Client: The target is a DUF4136 domain-containing protein from Thalassospira, with this sequence: MKMVKIMMAGAMAMLLAACSTGPRVYTDADPAADFSRYRTFAFYESAGKSDEKYATLHGQRIEDAVSAALEARGYRVDINTPDILINYHLKTEEKTRTSPPVYYGGYYGYRSGMYVGWPGYVEPGYVDNYTEGTISVDMVDRRTDQMIWEGTAVGRIDSEFRNNPDQGVRKAVGAIFGKYPYVAGSSVPVIPAAQ

The starting nanobody, numbered sequentially along its chain rather than by an antibody scheme, is: EVQLVESGGGVVQPGGSLRLSCVASRILDDDYDVAWYRQTPGNQRDWLATIFADGDTAYADSVKGRFTVSRDNAKNTVYLQMNSLRPEDTALYYCRDAFDDYWGQGTLVTVSS

Backbone model:
Amino acid sequence: MKMVKIMMAGAMAMLLAACSTGPRVYTDADPAADFSRYRTFAFYESAGKSDEKYATLHGQRIEDAVSAALEARGYRVDINTPDILINYHLKTEEKTRTSPPVYYGGYYGYRSGMYVGWPGYVEPGYVDNYTEGTISVDMVDRRTDQMIWEGTAVGRIDSEFRNNPDQGVRKAVGAIFGKYPYVAGSSVPVIPAAQ
Amino acid sequence: EVQLVESGGGVVQPGGSLRLSCVASRILDDDYDVAWYRQTPGNQRDWLATIFADGDTAYADSVKGRFTVSRDNAKNTVYLQMNSLRPEDTALYYCRDAFDDYWGQGTLVTVSS
Repeated sequence: MKMVKIMMAGAMAMLLAACSTGPRVYTDADPAADFSRYRTFAFYESAGKSDEKYATLHGQRIEDAVSAALEARGYRVDINTPDILINYHLKTEEKTRTSPPVYYGGYYGYRSGMYVGWPGYVEPGYVDNYTEGTISVDMVDRRTDQMIWEGTAVGRIDSEFRNNPDQGVRKAVGAIFGKYPYVAGSSVPVIPAAQ
Repeated sequence: EVQLVESGGGVVQPGGSLRLSCVASRILDDDYDVAWYRQTPGNQRDWLATIFADGDTAYADSVKGRFTVSRDNAKNTVYLQMNSLRPEDTALYYCRDAFDDYWGQGTLVTVSS
């Protein structure tokens, strides 16, 4: 029963992913890390400062979203002696996508004793310039200075994001932490890691 | 933001059960995670359980197997079912949206004979 449900859920998820345009998420974890040791977190004082402009505009949104994701998993903020130090990075890159021309055939008709043609037309191809955004969240064991987990979301920055950046950041960070399988004080994964 | 109001607290005997409710001020949608906490005097609030927007749940080890969180979006309500209650479960219980920075008044649960 359990294995059949897992296989059916996995197949359904793959079918839905084929129809989805959500962000691409990548994660990596230190297999030697003991996640049962971690209950508290704080951000590096320098977090998000690798790109000063974007760090200023979205840094607080990213910190709020990461804090909410960790607090929903039972972690607490401790700015003095955290178990985990969090860093994050935001990068944007301009990308170009091209679409080929689409040809619509004309047709030729007869009306009132006369042939009348509607010429075919070409829907012109176009160039689609877009911005790709990357959010990375790094978790570091404060005592050992070893990275224990990293999650990255890559996706398109579109008009919906620009009109509501709080929700856009929440969704991106939420997608990252959807692949984080631990809760505070436990080394046993709580939810299946979707890979 | 969603404001959440706790209710359903009361006095129960050890081994008893109680269901707490967390009613949202606006329609809950698939974007909100709701977490339950409790607090005893002189201590920090302890996280107990979360129900995520996608329906997954997570539990603290201290309550796993005894407490169950569930959500009814049609009623804008999240529930905490508490079974096999112990005197150490006596506390003020809160629910909170993960993005909310303030706490309600909570609902008091007392487990005593």

Where does it sit?

Consultant: Against the target helix around A72, the loop after it, a second helix around R170 and a loop near the C-terminus. All structures and binding outcomes here are computed predictions, not measurements. Each variant is compared with the template, meaning the best design so far.

Client: The binder's T50, in CDR2, rests on target A72 and hydrogen-bonds to its backbone. Imagine a variant differing only by T50V. How does its affinity compare?

Consultant: Predicted affinity is much lower, and no reliable pose emerges. Valine has threonine's shape without its hydroxyl, so the hydrogen bond probably matters.

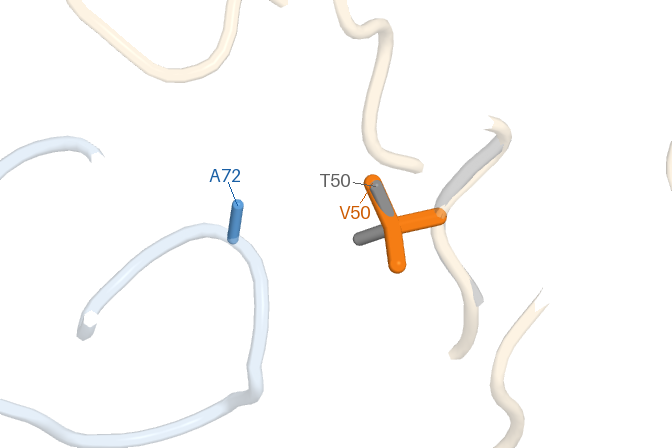
T50V overlaid on the earlier pose beside target A72, with the old side chain gray, the new one orange and the target blue. Only one of the repeated predictions is pictured each time, with dashes for its possible hydrogen bonds; only those that persist from model to model count as bonds in the text.

Client: A58 in CDR2 grazes target V183 and V190. Is binding up, down or flat after A58L?

Consultant: Far down in the prediction, with the binder's placement uncertain. Leucine suits valine neighbors chemically, but may be too large here.

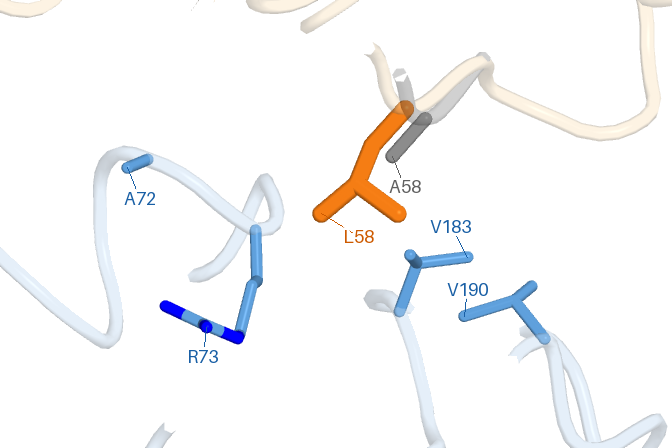
A58L with target A72, R73, V183 and V190.

Client: In CDR2, F52 lies against target R73, and D56 against target I191. F52M with D56Q: gain, loss or wash?

Consultant: A large predicted loss, without a dependable pose. Methionine may be a poor substitute for a flat ring against arginine, but the two replacements' effects cannot be separated.

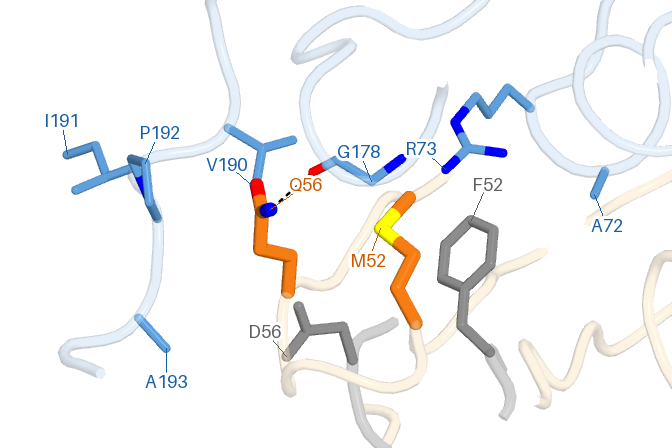
F52M and D56Q near target R73, V190 and I191.

Client: R96 in CDR3 forms a salt bridge with target E71. Does R96G tend to improve or spoil binding?

Consultant: It is expected to spoil it badly, and the pose is unresolved. Glycine removes the positive charge and loosens the backbone, either of which could hurt.

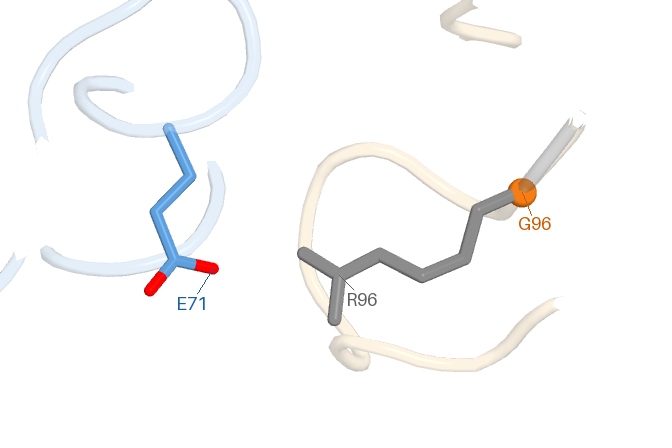
R96G overlaid on the earlier pose beside target E71.

Client: Y59 in CDR2 only brushes target V183. Does Y59N weaken the interaction?

Consultant: Yes, the modelled interaction weakens, leaving no trustworthy pose. So faint a contact hardly explains that; perhaps the tyrosine supports the nanobody's own fold.

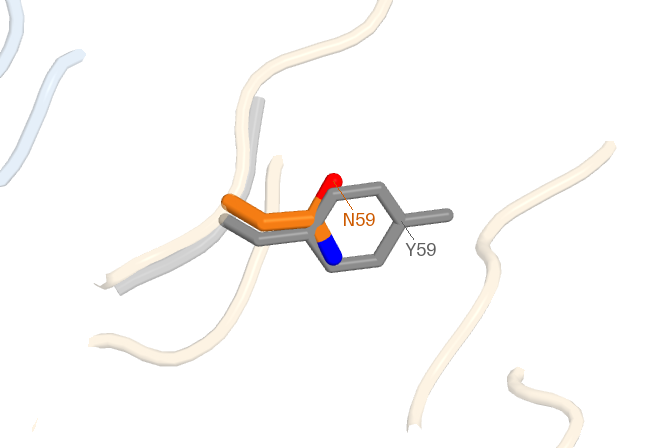
Y59N, with no target residue near enough to draw.

Client: F99 in CDR3 nestles against target A65, A68 and R170. How would affinity compare with F99N alone?

Consultant: It is predicted to be far lower, with no clear placement. Small, polar asparagine probably cannot cover the alanines as a hydrophobic side chain does.

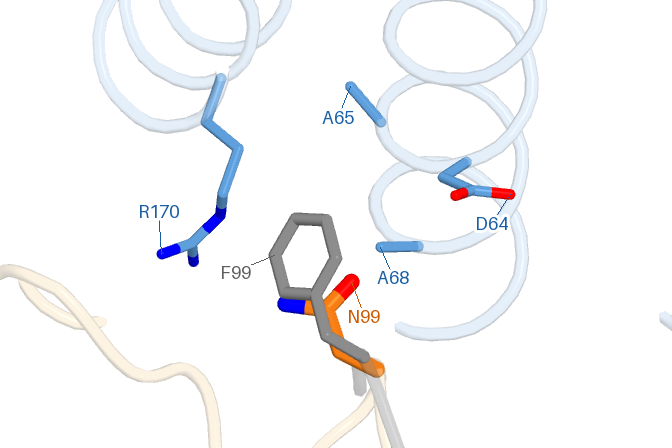
F99N with target D64, A65, A68 and R170.

Client: Take binder T50, on target A72, and binder F99, on that same alanine patch. Up, down or flat after T50W plus F99W?

Consultant: Computed binding goes sharply down, and no convincing pose remains. Both side chains grow and position 50 loses its hydroxyl, so crowding or a missing hydrogen bond could be responsible. Neither replacement is isolated.

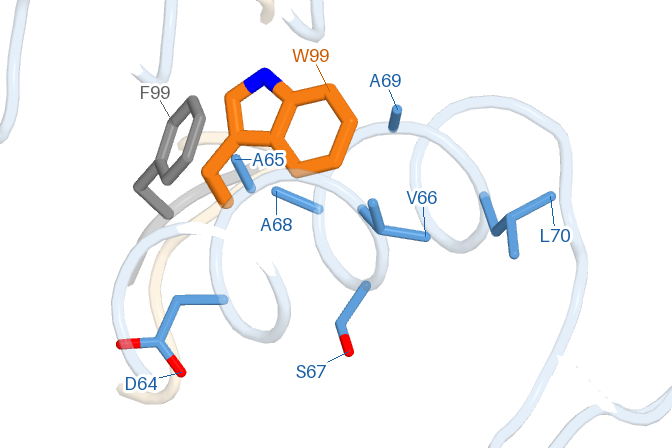
F99W overlaid on the earlier pose along target D64 to L70.

Client: A98 in CDR3 sits against target A68. A quick check on A98R: gain, loss or wash?

Consultant: A heavy predicted loss, with the pose in doubt. There is probably no room for arginine so close to the helix.

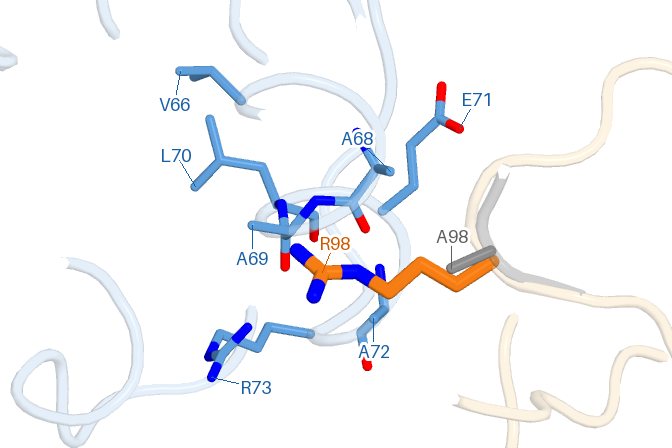
A98R overlaid on the earlier pose near target A68, A69, E71 and A72.

Client: The binder's D56 leans on target I191. Does D56S improve or spoil binding?

Consultant: It improves predicted binding greatly, so D56S joins the template. S56 lies against target P192 and A193, while binder D61 gains a hydrogen bond to target S186. A small, neutral residue likely suits this nonpolar stretch better than a carboxylate, which is costly to shield from water.

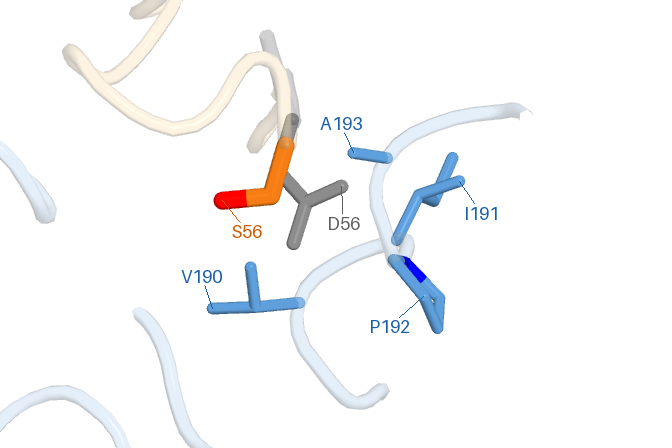
D56S with target V190, I191, P192 and A193.

Client: With binder S56 on target P192 and A193, binder A58 now rests on target V190. Does S56D with A58G weaken the interaction?

Consultant: Yes, severely, according to the prediction, and the binder has no reliable placement. Restoring aspartate undoes the earlier gain, and losing alanine's methyl may add to the cost.

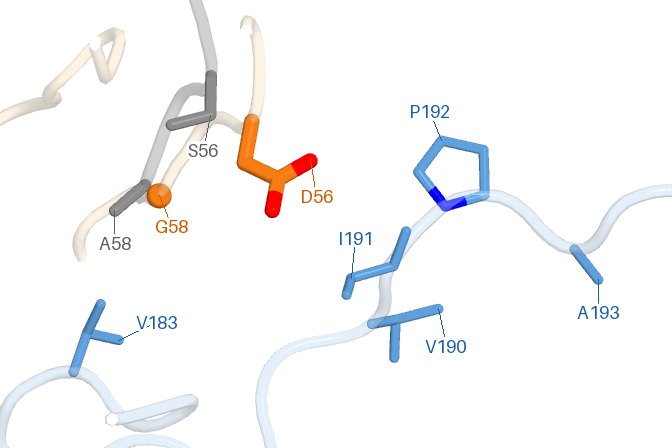
S56D and A58G with target V183 and V190 to A193.

Client: The template's F52 touches target A72, R73 and V190. Imagine only F52L differs. How does affinity compare?

Consultant: Expected affinity is much lower, with no settled pose. Leucine is still hydrophobic, which suggests that the ring's shape or reach matters.

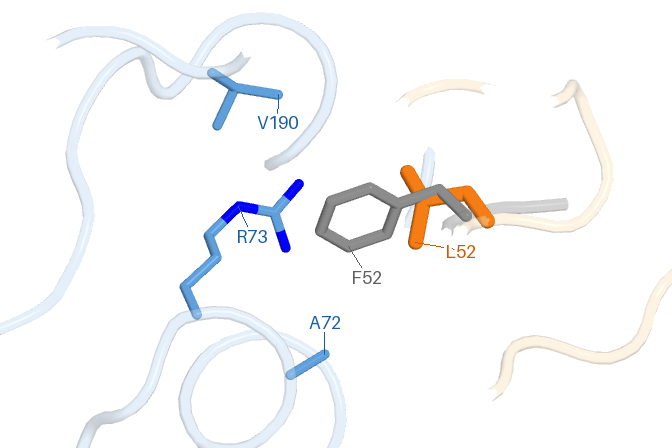
F52L overlaid on the earlier pose with target A72, R73 and V190.

Client: D54 in CDR2 skims target A193, and binder F99 still covers target A65, A68 and R170. Up, down or flat after D54G with F99L?

Consultant: Up in the prediction, and both replacements enter the template. The pose shifts: L99 meets target R170, V173 and G174, and its backbone hydrogen-bonds to R170. Binder D33 gains a salt bridge with target R73, while binder A35 touches target A72 and binder Y37 hydrogen-bonds to that alanine's backbone. In exchange, binder T50 and F52 lose their packing against target A72, and binder S56 leaves target P192. Leucine may fit the second helix better, and glycine may let CDR2 adjust, but neither can take the credit alone.

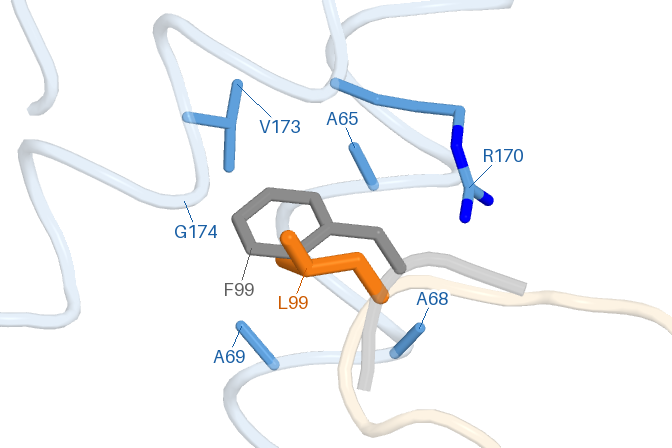
F99L, with the old binder overlaid on the new pose, near target A65, A68, R170, V173 and G174.

Client: D97 in CDR3 has no lasting contact with the target. Is D97Y a gain, loss or wash?

Consultant: A predicted loss. Y97 finds no steady partner either. Binder Y37 gains a hydrogen bond to the backbone of target E71, and binder D101 is no longer close to the like-charged target D64. Both changes look favorable, so the contacts do not explain the result.

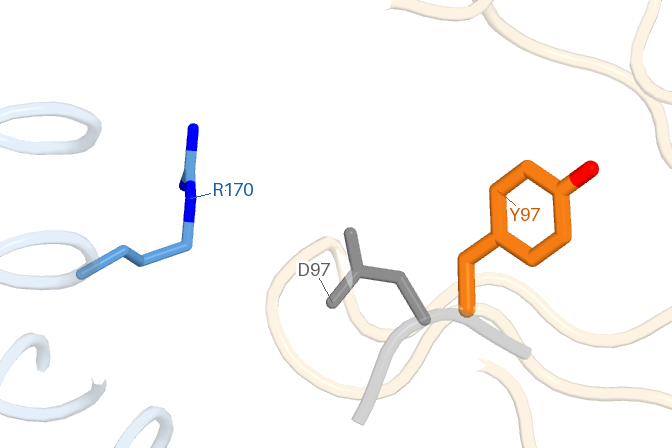
D97Y beside target R170.

Client: The binder's A58 now sits against both V183 and V190 of the target. Does A58G by itself tend to improve or spoil binding?

Consultant: It tends to spoil modelled binding. G58 scarcely reaches either valine. Given the leucine result too, this space seems to fit about a methyl group.

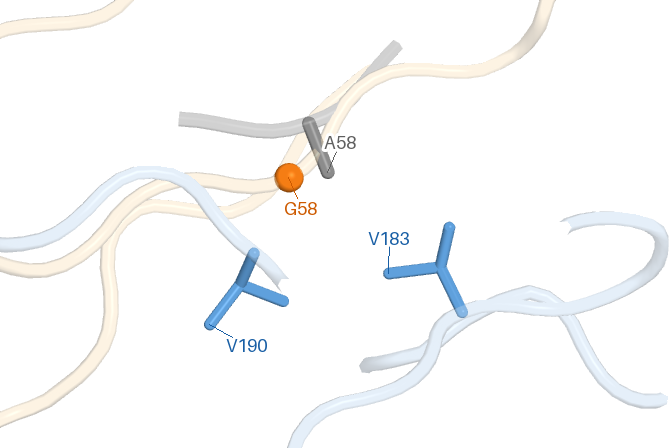
A58G with target V183 and V190.

Client: Back to binder D97, which lacks a steady target partner. Does D97E weaken the interaction?

Consultant: No, the computed interaction is essentially unaffected, and the template keeps D97. E97 makes no lasting contact either. Since glutamate is tolerated and tyrosine is not, negative charge near target R170 may be useful.

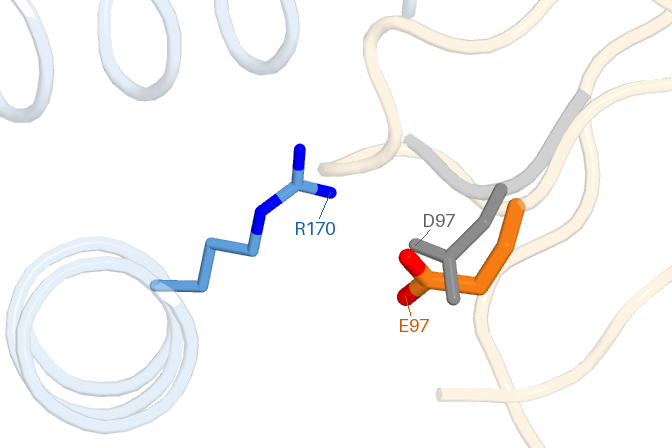
D97E beside target R170.

Client: The binder's F52 now lies against target R73, V190 and I191. How would affinity compare with F52Y as the only change?

Consultant: Predicted affinity is far lower. Y52 touches the same residues, so the contacts offer no explanation. Possibly the added hydroxyl is buried without a partner.

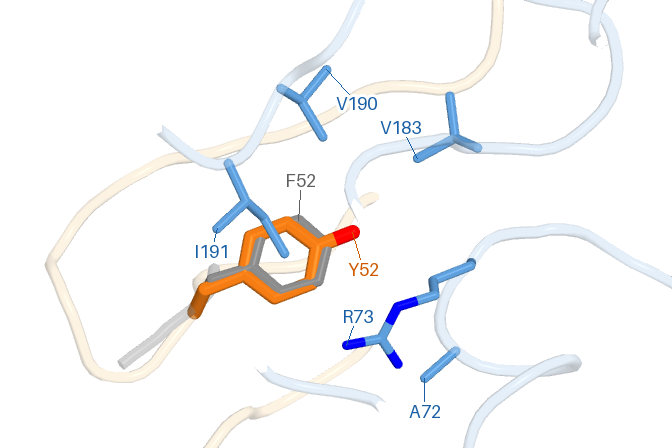
F52Y with target A72, R73, V183, V190 and I191.

Client: D101 in CDR3 is close to target D64, another negative charge. Up, down or flat after D101N?

Consultant: Predicted binding goes up, and D101N is kept. N101 rests against target D64. Asparagine has nearly aspartate's shape without the charge, so it probably relieves repulsion.

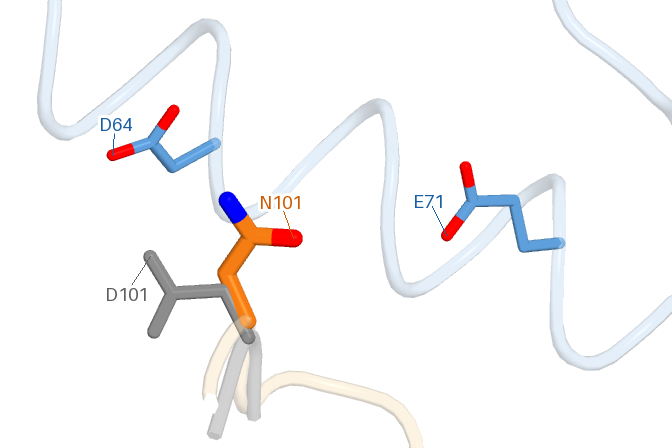
D101N with target D64 and E71.

Client: Which design comes out best overall?

Consultant: The one carrying D54G, D56S, F99L and D101N, predicted to bind far better than the start through a confidently modelled interface: EVQLVESGGGVVQPGGSLRLSCVASRILDDDYDVAWYRQTPGNQRDWLATIFAGGSTAYADSVKGRFTVSRDNAKNTVYLQMNSLRPEDTALYYCRDALDNYWGQGTLVTVSS

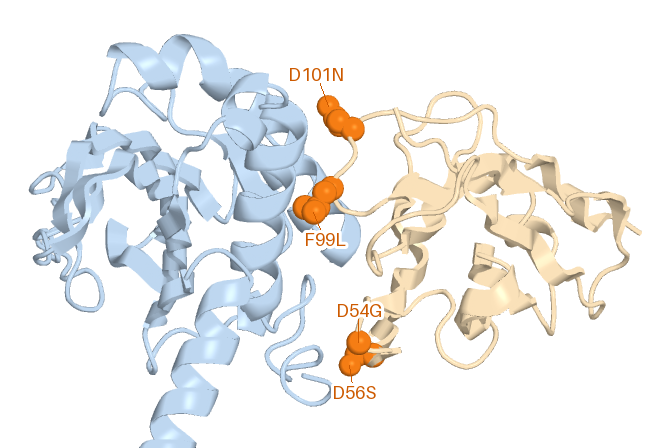
The whole final complex, with the target pale blue, the binder pale orange and side chains that differ from the start as orange spheres.

Client: What does this target want from a binder?

Consultant: The predictions favor hydrogen bonds to the backbone of target A72, supplied by binder Y37, T50 and W47. The tryptophan also covers target R73, G74 and V183. Complementary charges surround this center: binder R96 pairs with target E71, binder D97 now pairs with target R170, and binder D46 pairs with target R76, which also hydrogen-bonds to binder Q44. No variant probes the framework contacts, so their importance is inferred from the structure alone.

Elsewhere on the binder, they favor phenylalanine at 52 against target R73 and I191, alanine at 58 and 98, and a small, neutral residue at 56, where serine ends up hydrogen-bonding to the backbone of target V190. Position 99 appears to need a hydrophobic side chain, with leucine supported only alongside G54, and position 101 does better with a neutral amide.

They disfavor losing the binder's T50 hydroxyl, Y59 ring or R96 side chain, adding bulk at 58 or 98, making even conservative replacements of F52, and placing negative charge beside target D64 or the nonpolar loop around target I191.